# Tuning a minibinder against an alpha-L-rhamnosidase C-terminal domain-containing protein

Our starting design is a 78-residue minibinder that sits along a strand of its target, with a helix resting alongside. The target is an alpha-L-rhamnosidase C-terminal domain-containing protein from Acidobacteriota.

Target sequence: MLRLVAGIRPAAPQFSEIVIEPHLGHLQNVTATMPHPKGRIDVSYTAQSGGGTSAKIAVPEGVPARLIWKGRTYSLRSGAQTLQLP

Starting binder: SGASLTFSQEVFDKLKKKTGGKKLSDDELIAAAAELFGISPSEIKSVVLDEKDKTVHLELKSPDIELVNKAIDNAANN

Predicted complex (target, then binder):
């Protein structure tokens, strides 16, 4: 069912909720920008030299958003945020 | 408008390899990128190989998340 690489997907009709579930494989850096009715969605993933991944994510105001990473779910805030993912 | 993606050197190297080291027209570069990203050339608005930064800038005609995910997955695996 899921398209599972570094994508942004709507969780509800017409992008009312955002689910981000990246599968980056061996990619070191990926940046993506996607239009949304409430504002632009930005993601930037960087593999860390010691392991893990730094994720910089911007989510429009008033849009519920979640990140799924290696089976764990993180609630995302509106606006810009940085997460250190294992 | 559509989604925009930027990939680092590993994808740059893969796409450059598909060009055979030749300077391609815009249409030829889009065709090579379509093969690498596993998507139709008709879904690609533009492709830029940034030699200075060793990056690939992919602009899609659609914000379709399934299309974005497909492009990223194939870039990682092809």
């Amino acid at each position: 069912m899921l398209r599972l690489v570094a994508g942004i997907r709507p969780a509800a009709p017409q992008f009312s909720e955002i689910v981000i579930e990246p599968h980056l494989g061996h990619l070191q850096n990926v940046t993506a920008t996607m239009p949304h009715p409430k504002g632009r969605i930005d993601v930037s993933y960087t593999a860390q030299s010691g392991g893990g991944t730094s994720a910089k994510i911007a989510v429009p105001e008033g849009v519920p958003a979640r990140l799924i990473w290696k089976g764990r779910t993180y609630s995302l805030r509106s606006g810009a945020q940085t997460l250190q993912l294992p | 408008s559509g989604a925009s993606l930027t990939f680092s050197q590993e994808v740059f190297d893969k796409l450059k390899k598909k060009t055979g080291g030749k300077k391609l027209s815009d249409d030829e570069l889009i065709a090579a990128a379509a093969e690498l990203f596993g998507i139709s050339p008709s879904e690609i608005k533009s492709v830029v190989l940034d030699e200075k930064d060793k990056t690939v800038h992919l602009e899609l005609k659609s914000p379709d998340i399934e299309l974005v995910n497909k492009a990223i997955d194939n870039a990682a695996n092809n």

The binder's first strand pairs with the target through backbone hydrogen bonds, from S4 to target T33 and from T6 to target T31. Binder L5 rests on target A32, F7 on target L27 and V30, and S8 on target N29.

Just before the binder's third helix, P63 meets target P35. Along that helix, I65 and V68 lean on target M34, I72 on target V30 and A76 on target L27, while E66 forms a salt bridge with target R3.

Every structure and every shift in binding we discuss comes from computation, not experiment. Each mutant is built on the current lead and compared with it, and all mutations are in the binder.

## A to L at position 3, E to R at position 10

This pair is predicted to weaken binding sharply. A3, on the first strand, only grazes target T33 and P35, and E10, on the first helix, grazes target H26 and L27. The mutant has no reliable bound pose, so we cannot tell whether added bulk or reversed charge is responsible. We keep the starting design.

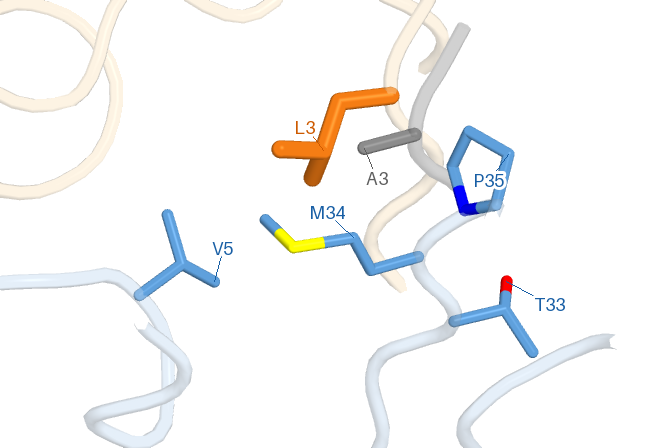
A to L at position 3 near target T33, M34 and P35, with the old side chain gray, the new one orange and target residues blue. The close-ups each come from a single predicted structure, whose polar contacts are dashed; the text goes by what most predictions agree on, which may be fewer bonds.

## N to M at position 69, D to N at position 73

Together, these mutations are predicted to strengthen binding. Both lie on the third helix, where neither original residue holds a lasting contact. Now M69 lies against target I20, E21 and P22, while N73 rests on target P22 and H23 and hydrogen-bonds to the backbone of E21 and H23. Binder F7 lets go of target L27.

The chemistry makes sense: methionine offers a flexible hydrophobic surface, and asparagine, unlike aspartate, can donate hydrogen bonds to backbone carbonyls. We cannot divide the credit, and both mutations enter the current lead.

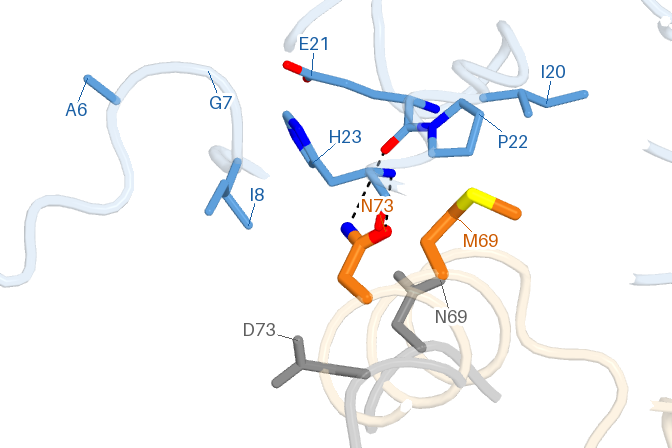
N to M at position 69 and D to N at position 73, near target I20, E21, P22 and H23.

## S to W at position 8

Tryptophan here is predicted to weaken binding greatly. S8, in the loop after the first strand, nestles against target N29 and bonds to its backbone through both main chain and side chain. With W8, no dependable pose emerges. The large ring probably fits poorly and cannot replace the hydroxyl, so serine stays.

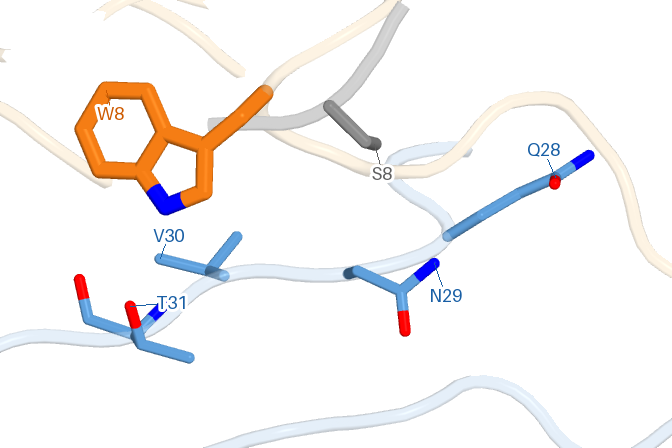
S to W at position 8, laid onto the earlier design's pose, near target Q28, N29 and V30.

## N to L at position 73

We see a large predicted loss of binding. Leucine is close to asparagine in size, but its side chain cannot hydrogen-bond to the backbone of target E21 and H23, and the mutant finds no convincing placement. Because this mutation comes alone, it suggests that the amide itself matters. We retain N73.

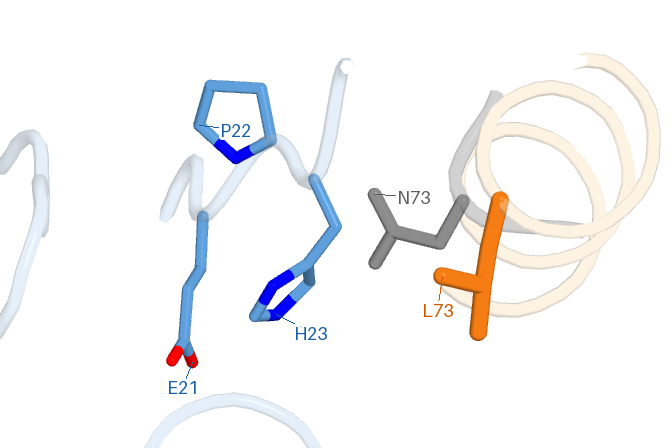
N to L at position 73, beside target E21, P22 and H23.

## T to K at position 55

Lysine is predicted to strengthen binding considerably. Yet position 55, on the third strand, has no persistent target contact with either residue, and elsewhere S8 loses its packing against target N29. The contacts do not explain the gain. This mutant becomes the current lead.

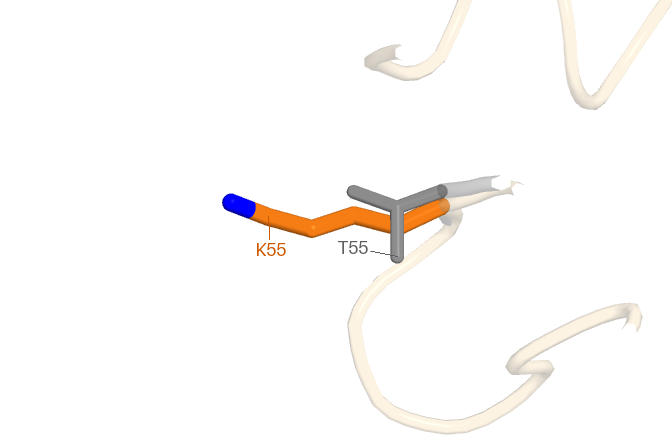
T to K at position 55, with no target residue close enough to be drawn.

## F to W at position 7, N to I at position 73

Predicted binding is much weaker for this mutant, and its pose is unresolved. In the current lead, F7 sits against target V30 and N73 bonds to the backbone of target H23. Isoleucine removes the amide, as leucine did, which might be enough whatever the larger ring does. Neither mutation is kept.

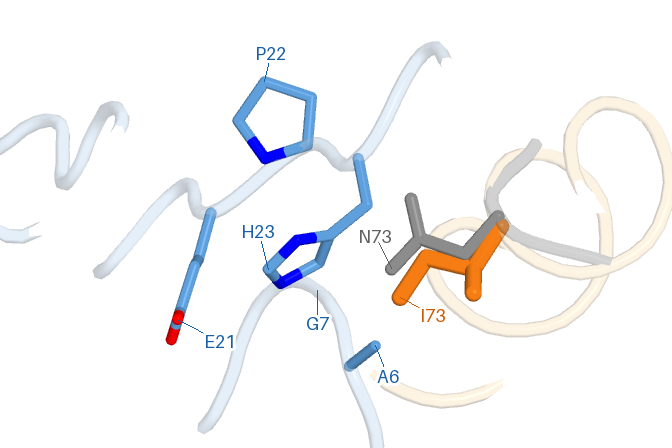
N to I at position 73, laid onto the earlier design's pose, near target E21, P22 and H23.

## F to W at position 7, M to R at position 69

This combination is predicted to weaken binding severely, leaving no trustworthy pose. Arginine puts a charge where M69 covers the nonpolar target residues I20 and P22, and tryptophan may crowd target V30. Either could be responsible, so we set both aside.

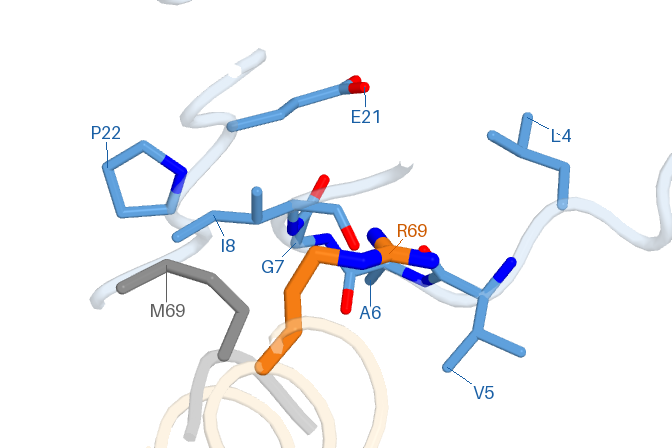
M to R at position 69, laid onto the earlier design's pose, near target I8, E21 and P22.

## L to A at position 5, E to Y at position 10

These mutations are predicted to weaken binding. On the first strand, A5 still touches target A32, though with less hydrophobic surface than leucine offers. Y10 keeps glutamate's contact with target H26 but trades Q28 for L27. Thinner packing is one possible cause, although the pair hides which change matters. The current lead stands.

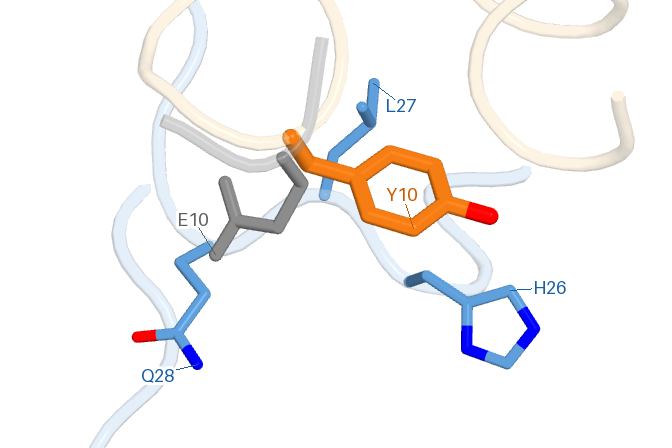
E to Y at position 10, beside target H26, L27 and Q28.

## E to K at position 10

On its own, this charge reversal is predicted to weaken binding substantially. E10 lies against target H26 and Q28, whereas K10 gives up that packing and hydrogen-bonds to the backbone of H26. In this setting, the new bond apparently does not make up for what is lost. Glutamate remains.

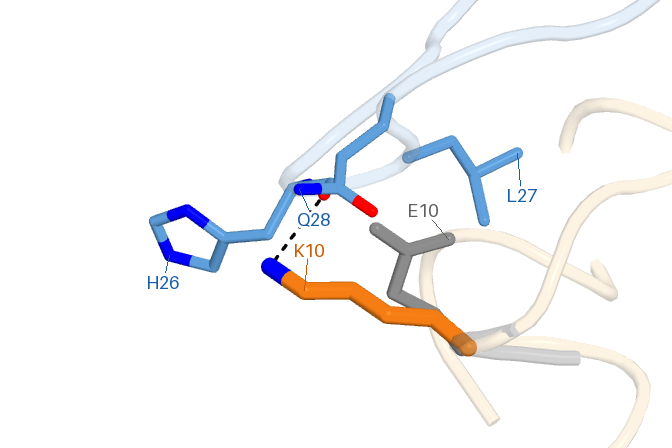
E to K at position 10, beside target H26, L27 and Q28.

## G to Y at position 2, N to H at position 73

Binding is predicted to fall steeply. Position 2, in the opening loop, only brushes target P35 before and after. H73 loses asparagine's hold on target H23 and merely skims target V5. Binder S1 and S8 gain packing on target P35 and N29, but A3 leaves target M34, M69 leaves target I20, and S8 loses a hydrogen bond to N29.

Histidine is polar, but its ring may not reproduce the amide's geometry. We cannot exclude an effect of tyrosine, and neither mutation goes forward.

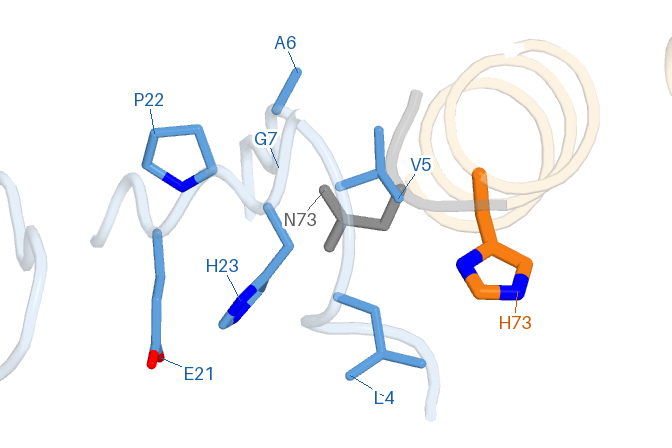
N to H at position 73, near target V5, E21, P22 and H23.

## S to R at position 62, E to D at position 66

The pair is predicted to strengthen binding. Neither the loop position 62 nor the helix position 66 holds a steady target contact, before or after; the starting salt bridge to target R3 is already absent from the current lead.

The differences appear elsewhere. Binder S8 regains packing on target N29, N73 regains its bond to target E21, and P63 settles onto target M34 as A3 and V68 leave it. The binder may be seated a little differently, though we cannot say through which mutation. Both join the current lead.

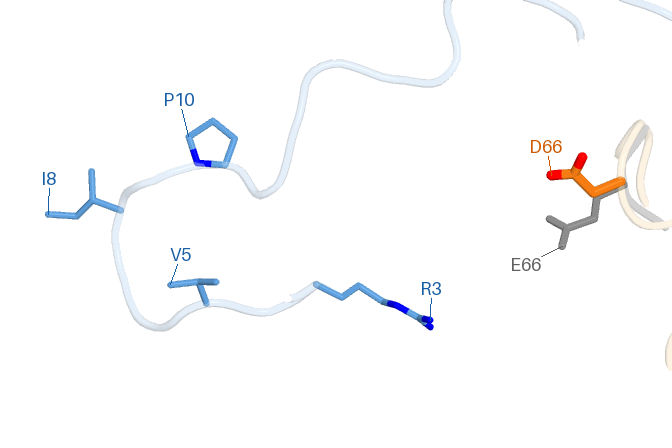
E to D at position 66, near target R3, V5, I8 and P10.

## M to L at position 69

This conservative swap is predicted to weaken binding dramatically. M69 contacts target I20, and L69 reaches target I8, E21 and P22 as well. However, binder N73 loses its bond to target E21, while S8 and E10 lose packing on target N29 and L27. The branched side chain may push the binder out of position, so broader local contact need not help. We keep methionine.

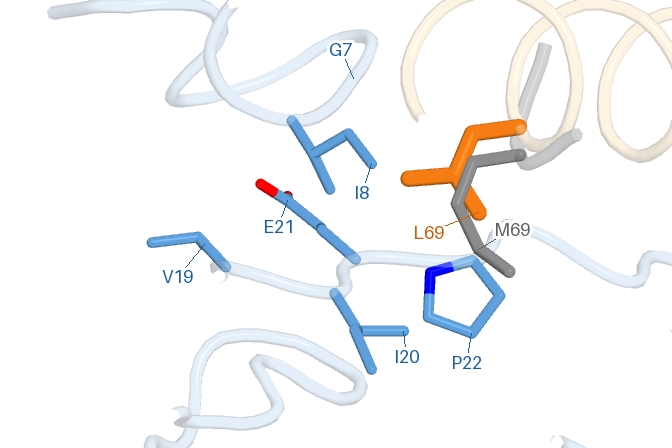
M to L at position 69, among target I8, I20, E21 and P22.

## D to S at position 27, A to K at position 31

Predicted binding is essentially unchanged. Both positions lie on the second helix and make no lasting target contact in either form. The added positive charge brings no evident benefit here, and the current lead stays.

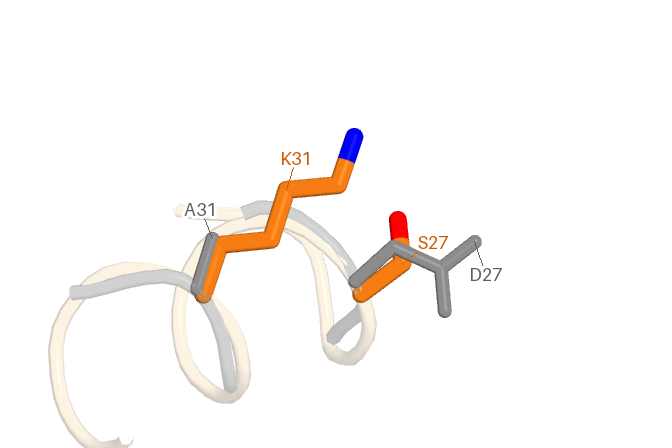
D to S at position 27 and A to K at position 31, with no target residue close enough to be drawn.

## G to L at position 2, S to G at position 8

Here the prediction is for far weaker binding. L2, like glycine, only grazes the area around target T33 and P35. G8 loses serine's hydrogen bonds and packing with target N29. Binder F7 gains target L27, but P63 leaves target M34, and N73 loses target E21 and P22. Removing the hydroxyl and loosening the loop is a plausible cause, though not an isolated one. We discard both.

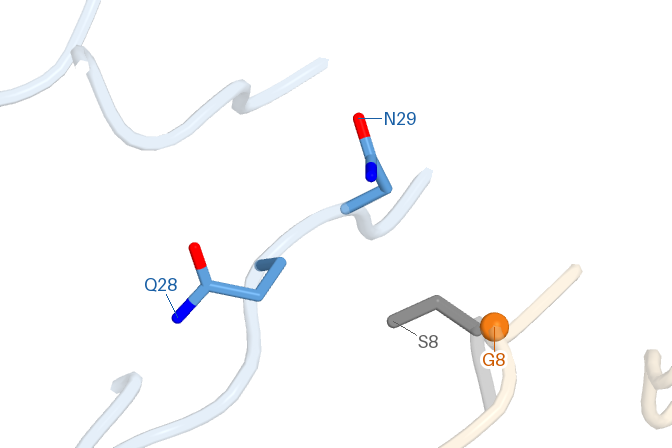
S to G at position 8, beside target Q28 and N29.

## A to V at position 3, F to Y at position 7

These small additions are predicted to weaken binding greatly, and the pose becomes uncertain. Valine adds branching where A3 skims target T33 and M34, and tyrosine adds a hydroxyl to the ring lying on the hydrophobic target V30. Either might fit poorly, and neither is retained.

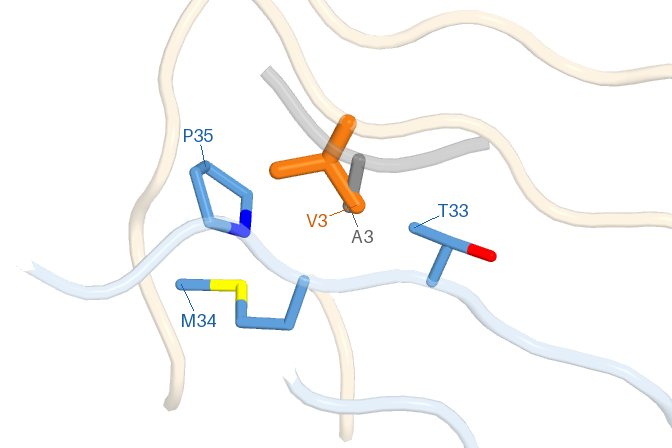
A to V at position 3, near target T33, M34 and P35.

## E to K at position 10, N to A at position 77

This mutant is predicted to bind about as well as the current lead. K10 exchanges packing on target L27 and Q28 for packing and a backbone hydrogen bond at target H26. At the end of the third helix, A77 gives up asparagine's bond to the backbone of target H23, and binder S8 loses packing on target N29.

Lysine carried a large predicted cost earlier, but both the background and the accompanying mutation differ now, so its effect seems to depend on context. The current lead is unchanged.

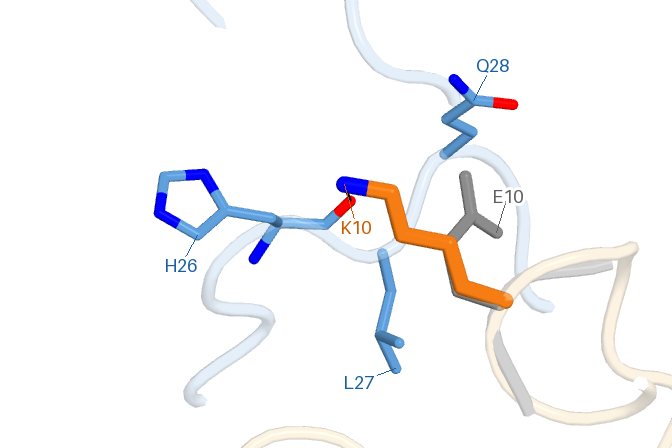
E to K at position 10, shown with target H26, L27 and Q28.

## A to H at position 3, E to T at position 10

The pair is predicted to weaken binding heavily, with no credible pose. Histidine brings a ring close to target T33 and M34, while the shorter threonine may not reach target L27 and Q28 as E10 does. Their effects cannot be separated, and we keep neither.

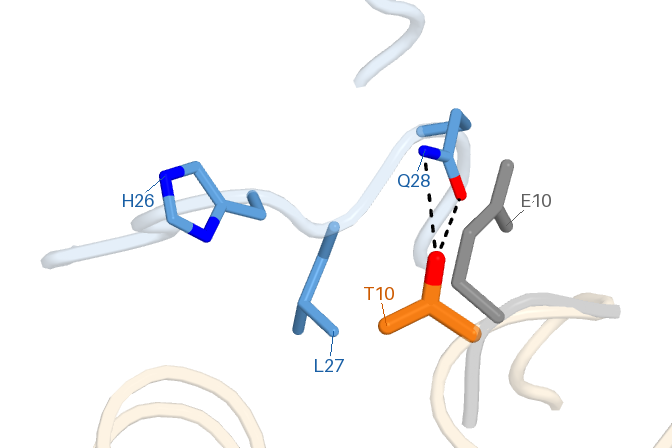
E to T at position 10, beside target H26, L27 and Q28.

## P to M at position 63

Methionine brings a large predicted drop in binding. It contacts target M34 and P35 just as proline does, and binder A3 and V68 even regain M34. But S8 loses its main-chain bond and packing with target N29, and N73 loses its bond to target E21. Proline's rigidity may help align the third helix, so it stays.

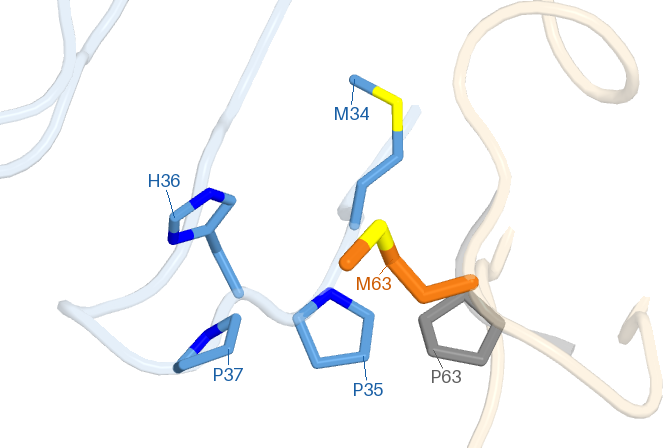
P to M at position 63, near target M34, P35, H36 and P37.

## What this target wants from a binder

The best design combines N to M at position 69, D to N at position 73, T to K at position 55, S to R at position 62 and E to D at position 66. It has a confidently modelled interface and is predicted to bind far more strongly than the start.

Final binder: SGASLTFSQEVFDKLKKKTGGKKLSDDELIAAAAELFGISPSEIKSVVLDEKDKKVHLELKRPDIDLVMKAINNAANN

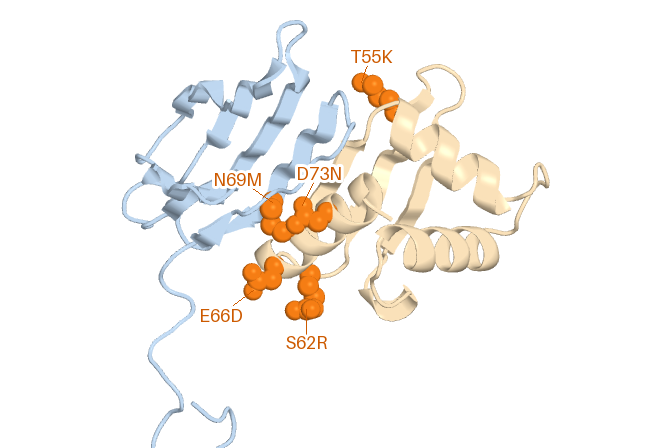
The whole final complex, with the target pale blue, the binder pale orange and side chains that differ from the start as orange spheres.

The predictions favor backbone pairing of binder S4 and T6 with target T33 and T31, flanked by hydrophobic packing. Binder L5 covers target A32, F7 and I72 cover target V30, I65 covers target I18 and M34, and A76 covers target L24 and L27.

Around that core, they favor particular side chains: a small hydroxyl at binder position 8 for target N29, rigid proline at 63 against target M34 and P35, flexible methionine at 69 on target I20, and asparagine at 73 for the backbone of target E21 and H23. Glutamate is the safest choice at binder position 10. Binder K55 and the R62 and D66 pair are favored too, without any steady contact of their own.

The predictions argue against replacing binder S8, P63, M69 or N73, even with something of similar size. Larger residues at binder positions 2, 3 and 7 also fare poorly, though we only see them alongside other mutations. Above all, they disfavor gaining local contact at the expense of the hydrogen bonds to target N29, E21 and H23.